# Nanobody design against a Haloarculaceae antibiotic biosynthesis monooxygenase

Target sequence: MYLVTFEFVQERVDDEWRALNDRVQEAAESNPAYAGRDVWHRGDRTLVAYRWETAEGLQRFREHPVHREAKARYEEWYGGFEVTIAEVLTEYGDGGLDGEE

Starting nanobody (numbered sequentially, not by an antibody scheme): QVQLVESGGGLVQPGGSLRLSCAASGIIIRIRTMGWYRQAPGKQRELVARSSSDGRIKYADSVKGRFTISRDNDKSTVYLQMNSLKPEDTAVYYCNIIYVKRGGEWPEESWGQGTQVTVSS

All structures and outcomes here are computational predictions, and none comes from an assay.

## The target's loops at Glu11 and Asp44

Round 1 tries T33R+S53A+I98L. The binder's Thr33 and Ser53 hydrogen-bond to the target's Asp44, and Ile98 rests against the target's Gln10, Glu11 and Arg12. In this binder, the mutations sharply reduce predicted binding, so the starting design stays. No reliable pose emerges. Losing both hydroxyls beside Asp44 may contribute, but no mutation is isolated.

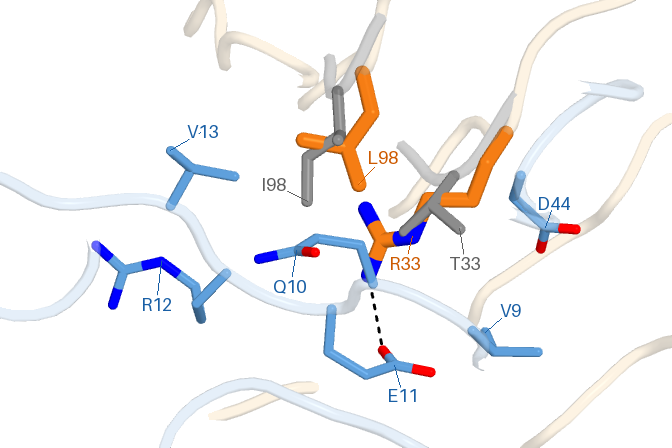
I98L and T33R near the target's Gln10, Glu11, Arg12 and Asp44, with old side chains gray, new ones orange and target residues blue. Here and below, any dashes link polar atoms that lie close in one sampled model; a bond that most other predictions lack is treated as absent in the text.

Round 2 tries T33N alone, replacing the threonine that hydrogen-bonds to the target's Asp44. The outcome is a more stable predicted complex, and this becomes the best design so far. Asn33 lies against Asp44. The binder's Lys58 gains a salt bridge to Glu11 and its Trp111 meets Arg12, while Ile31 leaves the target's Gly43. The benefit may come from this wider resettling.

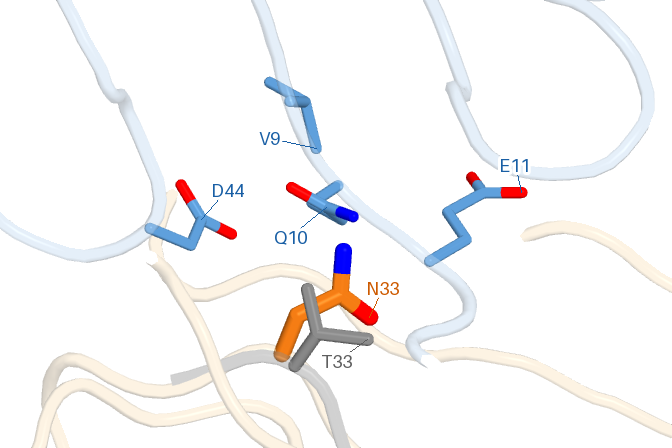
T33N with the target's Gln10, Glu11 and Asp44.

Round 3 tries P107R in CDR3, where the proline sits against the target's Gln10 and His41. The variant is predicted to bind less strongly than the best design so far and is dropped. Arg107 hydrogen-bonds to the target's Thr46 and the backbone of Gly43 and Arg45. However, the binder's Ile31 and Asn33 lose their hold on Asp44, and its Asp54 comes near that like charge. The new bonds apparently cost too much nearby.

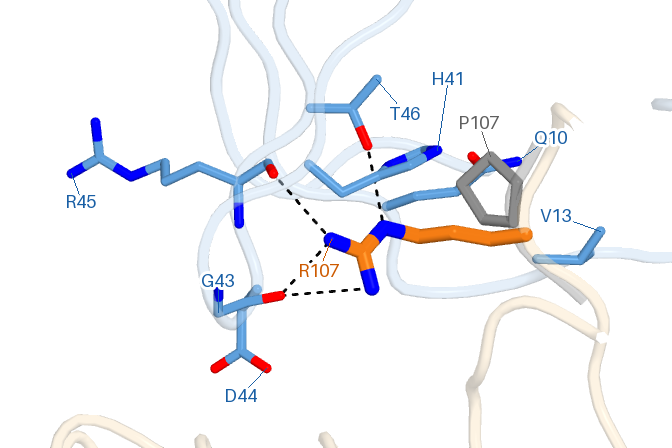
P107R with the target's His41, Gly43, Asp44, Arg45 and Thr46.

Round 4 tries I31S+I98V+K101R. The binder's Ile31 shares a backbone hydrogen bond with the target's Asp44, Ile98 covers Gln10 to Arg12, and Lys101 has no lasting contact. The set makes predicted binding stronger and is carried forward. Ser31 keeps the backbone bond and adds contact with Gly43, Val98 touches only Glu11, and Arg101 stays free. Smaller side chains may seat the binder better, though the credit cannot be divided.

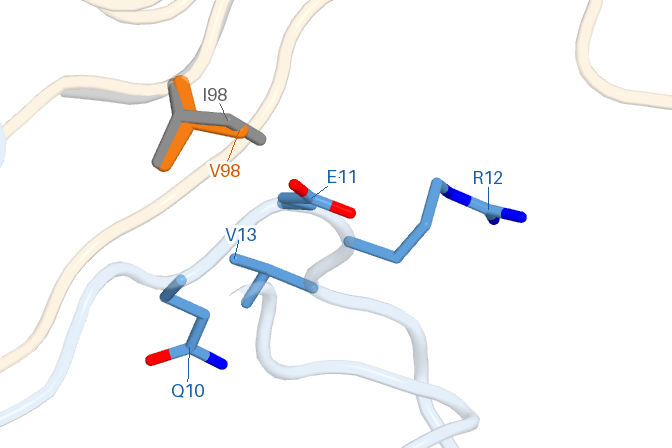
I98V with the target's Gln10, Glu11, Arg12 and Val13.

Round 5 tries R50L+S53T+D54Y in CDR2. The binder's Arg50 hydrogen-bonds to the backbone of the target's Glu11, Ser53 bonds to Asp44, and Asp54 forms a salt bridge with Arg45. The variant's predicted affinity decreases, and it is set aside. Leu50 and Tyr54 still lean on Glu11 and Arg45, while Thr53 only grazes Asp44. Plain packing is probably a poor substitute for polar bonds on this charged surface.

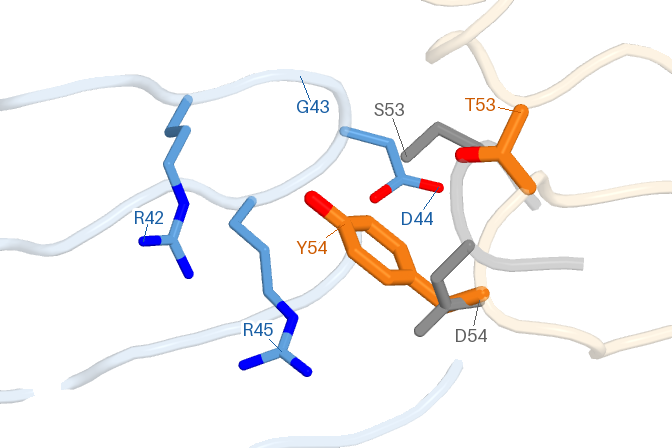
D54Y and S53T with the target's Gly43, Asp44 and Arg45.

Round 6 tries S31P+N33I+P107T. The binder's Ser31 and Asn33 hold the target's Gly43–Asp44 turn, and Pro107 touches Gln10 and His41. Predicted binding worsens greatly, so none is kept. The model cannot place this variant with confidence. Proline has no backbone NH and restricts the chain's shape, which could disturb the bond at position 31, but the other mutations may matter too.

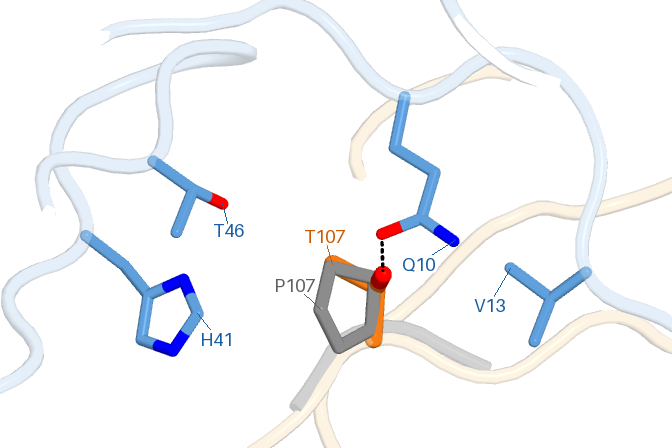
P107T with the target's Gln10, His41 and Thr46.

Round 7 tries P107R on the round 4 design, again removing the proline that rests on the target's Gln10 and His41. In this binder, it greatly reduces predicted binding and is not kept. Arg107 makes the same hydrogen bonds as in round 3. The binder's Ser31 loses its backbone bond to Asp44, Val98 leaves Glu11, and Asp54 again nears Asp44. In these surroundings, arginine seems to displace useful contacts.

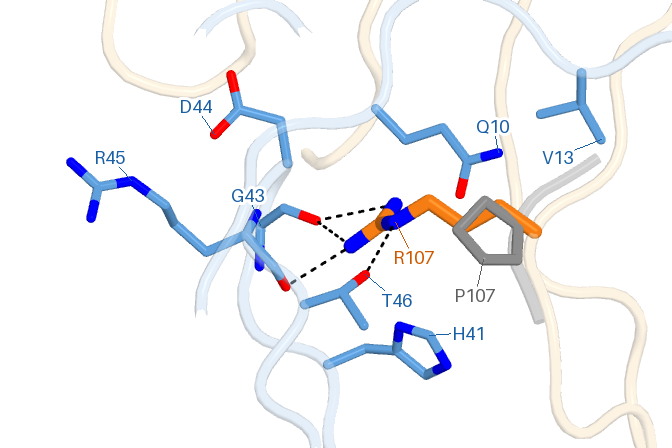
P107R with the target's Gln10, Gly43, Asp44, Arg45 and Thr46.

Round 8 tries S31G+N33D+S52T. The binder's Ser31 and Asn33 contact the target's Asp44, which Ser52 only brushes. The outcome is a much less stable predicted complex, and the round 4 design stands. No dependable pose is found. Asp33 would put a negative charge beside Asp44, a plausible but untested cause.

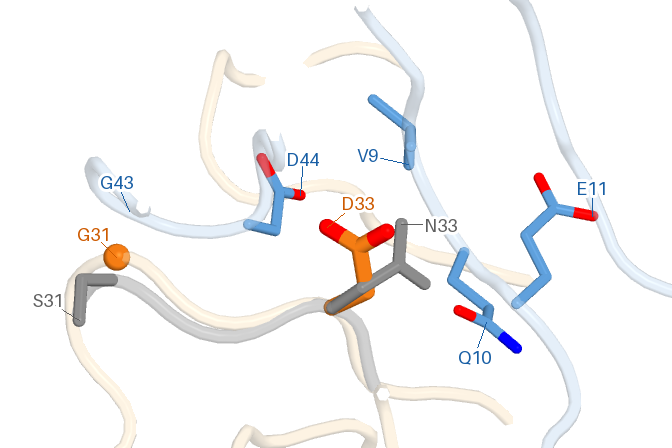
N33D and S31G, laid onto the earlier design's pose, with the target's Glu11, Gly43 and Asp44.

Round 9 tries R32G+S53L+D54Q. The binder's Arg32 skims the target's Gly43 and Asp44, Ser53 hydrogen-bonds to Asp44, and Asp54 pairs with Arg45. The variant is expected to bind less strongly than the best design so far and is discarded. Leu53 keeps a backbone bond but has no hydroxyl to offer, Gln54 hardly reaches Arg45, and Ser31 loses its bond to Asp44. As in round 5, lost polar bonds are a likely cost.

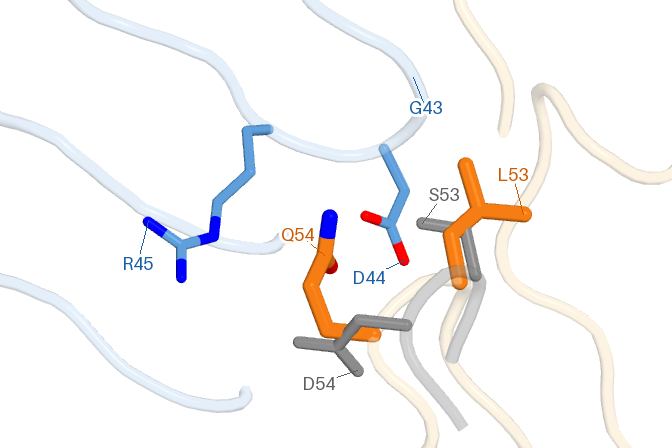
S53L and D54Q with the target's Gly43, Asp44 and Arg45.

## CDR3 on the target's sheet and helix

Round 10 tries E105D. The binder's Glu105 forms a salt bridge with the target's Arg37, lies on Val39 and bonds to His41 through its backbone. The mutation makes predicted binding much weaker and is not adopted. Asp105 keeps all these contacts, but the binder's Trp106 slips off Val39 and Pro107 off His41. The shorter side chain may pull the loop out of position, although these shifts hardly explain so large a loss.

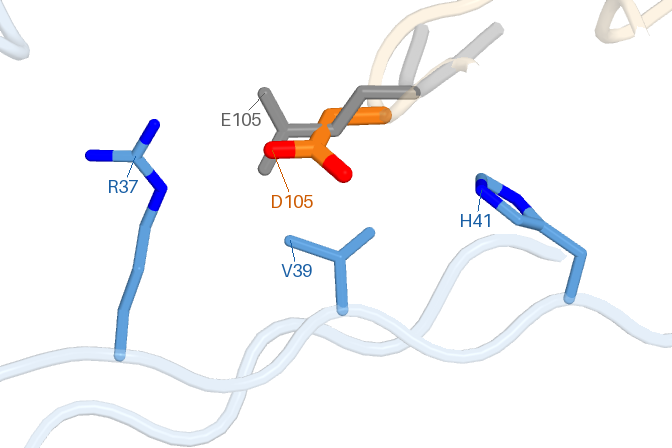
E105D with the target's Arg37, Val39 and His41.

Round 11 tries W106K. The binder's Trp106 nestles among the target's Trp17, Arg37, Val39 and Val48, where helix meets sheet. Predicted affinity decreases steeply, so tryptophan stays. The variant has no credible pose. A thin, charged lysine probably cannot replace a broad ring on this largely nonpolar patch.

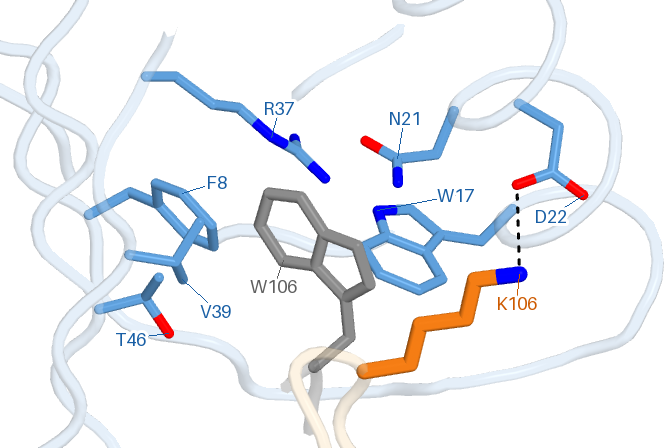
W106K with the target's Trp17, Asn21, Arg37 and Val39.

Round 12 tries R32G+N33I+P107G. The binder's Arg32 grazes the target's Gly43–Asp44 turn, Asn33 rests on Asp44, and Pro107 touches Gln10 and His41. Predicted binding worsens, and the mutations are dropped. Ile33 still meets Asp44, while the Gly107 backbone bonds to the target's Arg18 instead. The binder loses both the Ser31 bond to Asp44 and the Lys58 bridge to Glu11. The added glycines may loosen the loops.

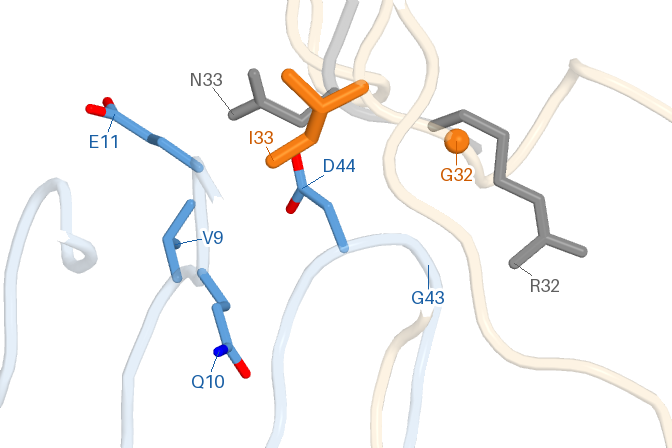
N33I and R32G with the target's Glu11, Gly43 and Asp44.

Round 13 tries W106Y, at the tryptophan lying against the target's Trp17, Arg37, Val39 and Val48. In this binder, it strongly reduces predicted binding and is left out. The pose is again uncertain. An aromatic ring is apparently not enough, and the site may need the size and shape of the indole.

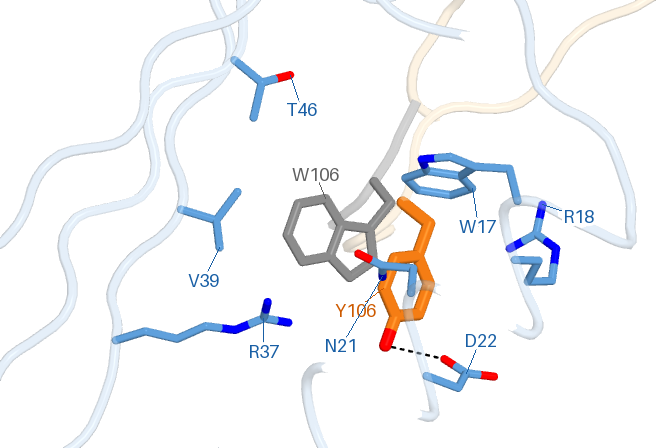
W106Y with the target's Trp17, Asn21, Arg37 and Val39.

Round 14 tries S31Y+R50H+W106Q. The binder's Ser31 holds the target's Gly43–Asp44 turn, Arg50 bonds to Glu11, and Trp106 fills the patch beside Trp17. The outcome is a severely destabilized predicted complex, so the round 4 design remains. No pose can be trusted. Given rounds 11 and 13, losing the tryptophan could be enough, which leaves the other mutations unjudged.

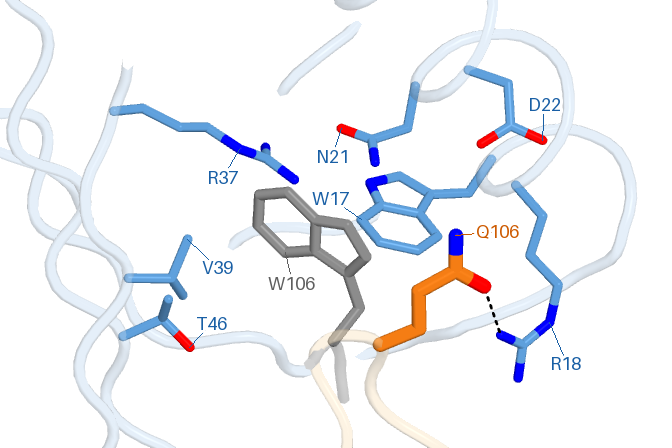
W106Q with the target's Trp17, Arg37 and Val39.

## Where the CDRs meet, from His41 to Thr46

Round 15 tries R32Q+S52G+P107R. The binder's Arg32 and Ser52 lightly touch the target's Asp44, and Pro107 rests on Gln10 and His41. The variant is predicted to bind more strongly than the best design so far and takes its place. Arg107 bonds to the target's Gly43, Arg45 and Thr46 as before, but now Ser31 keeps its bond to Asp44 and Ser53 engages that residue more fully.

Round 7 tested P107R alone on the same design, so the difference lies with R32Q, S52G or both. Neither new residue makes much contact. They may give the loops room to accept arginine, or ease the crowding of positive charge.

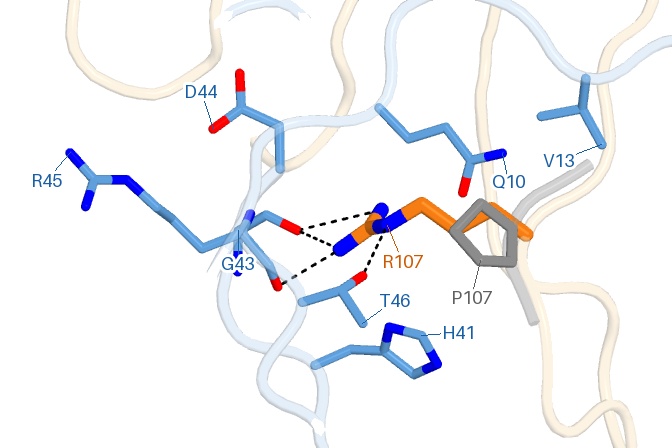
P107R with the target's His41, Gly43, Asp44, Arg45 and Thr46.

Round 16 tries N33H+S53N+R107E. The binder's Asn33 and Ser53 hydrogen-bond to the target's Asp44, and Arg107 bonds along the same turn. The set makes predicted binding far weaker and is not retained. The model settles on no clear pose. Glutamate cannot donate arginine's hydrogen bonds and would probably repel Asp44, though the other mutations also alter that site.

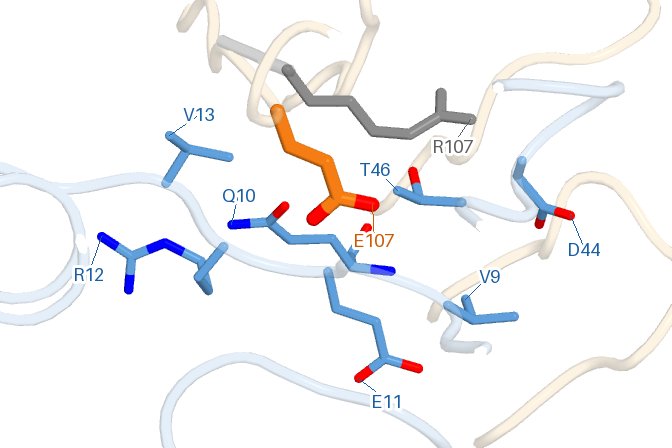
R107E, laid onto the earlier design's pose, with the target's Gln10, Asp44 and Thr46.

Round 17 tries S31I+W106L+R107I. The binder's Ser31 and Arg107 grip the target's Gly43–Asp44 turn, while Trp106 touches Trp17, Asn21, Arg37, Val39 and Val48. Predicted affinity decreases markedly, and the variant is dropped. It has no convincing pose. Losing both the indole and the arginine's hydrogen bonds is the likely reason, since isoleucine at 31 was tolerated earlier.

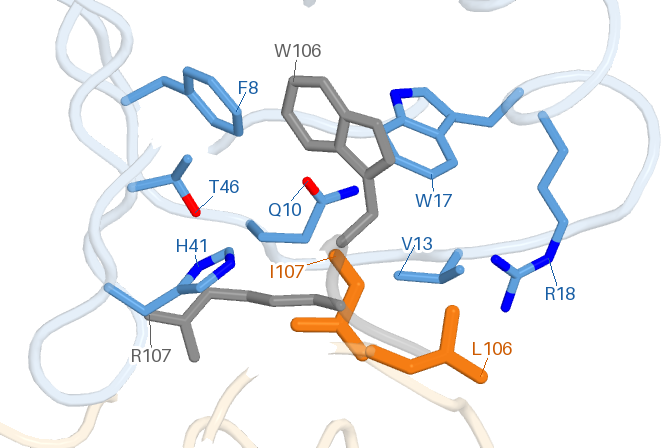
R107I and W106L with the target's Trp17, His41 and Thr46.

## The whole interface

The best design overall comes from round 15 and carries I31S+R32Q+T33N+S52G+I98V+K101R+P107R. It has a confidently modelled interface and is predicted to bind far better than the start.

Final sequence: QVQLVESGGGLVQPGGSLRLSCAASGIIIRSQNMGWYRQAPGKQRELVARSGSDGRIKYADSVKGRFTISRDNDKSTVYLQMNSLKPEDTAVYYCNIVYVRRGGEWREESWGQGTQVTVSS

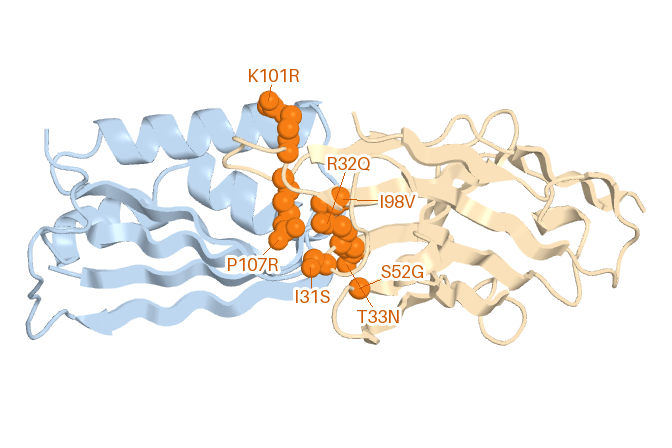
The final complex, with the target pale blue, the binder pale orange and side chains that differ from the start as orange spheres.

The predictions favor keeping the binder's Trp106 between the target's helix and sheet, with Glu105 beside it reaching Arg37. Even the conservative swaps to tyrosine and aspartate are costly.

Around the target's Asp44, they favor small polar residues: the binder's Ser31, Asn33 and Ser53. Arg107 suits this turn only in the design that also has Gln32 and Gly52. Along the target's Gln10 to Val13, the favored design uses Arg50 and Lys58 against Glu11, a compact Val98, and Glu109 paired with Arg12, with Tyr37 and Trp111 alongside. Of these, only positions 50 and 98 were varied.

The predictions argue against trading polar bonds for hydrophobic bulk, and against adding contacts that break the backbone bond between position 31 and the target's Asp44. Further negative charge beside Asp44 also looks unfavorable, although that evidence comes only from combined mutations.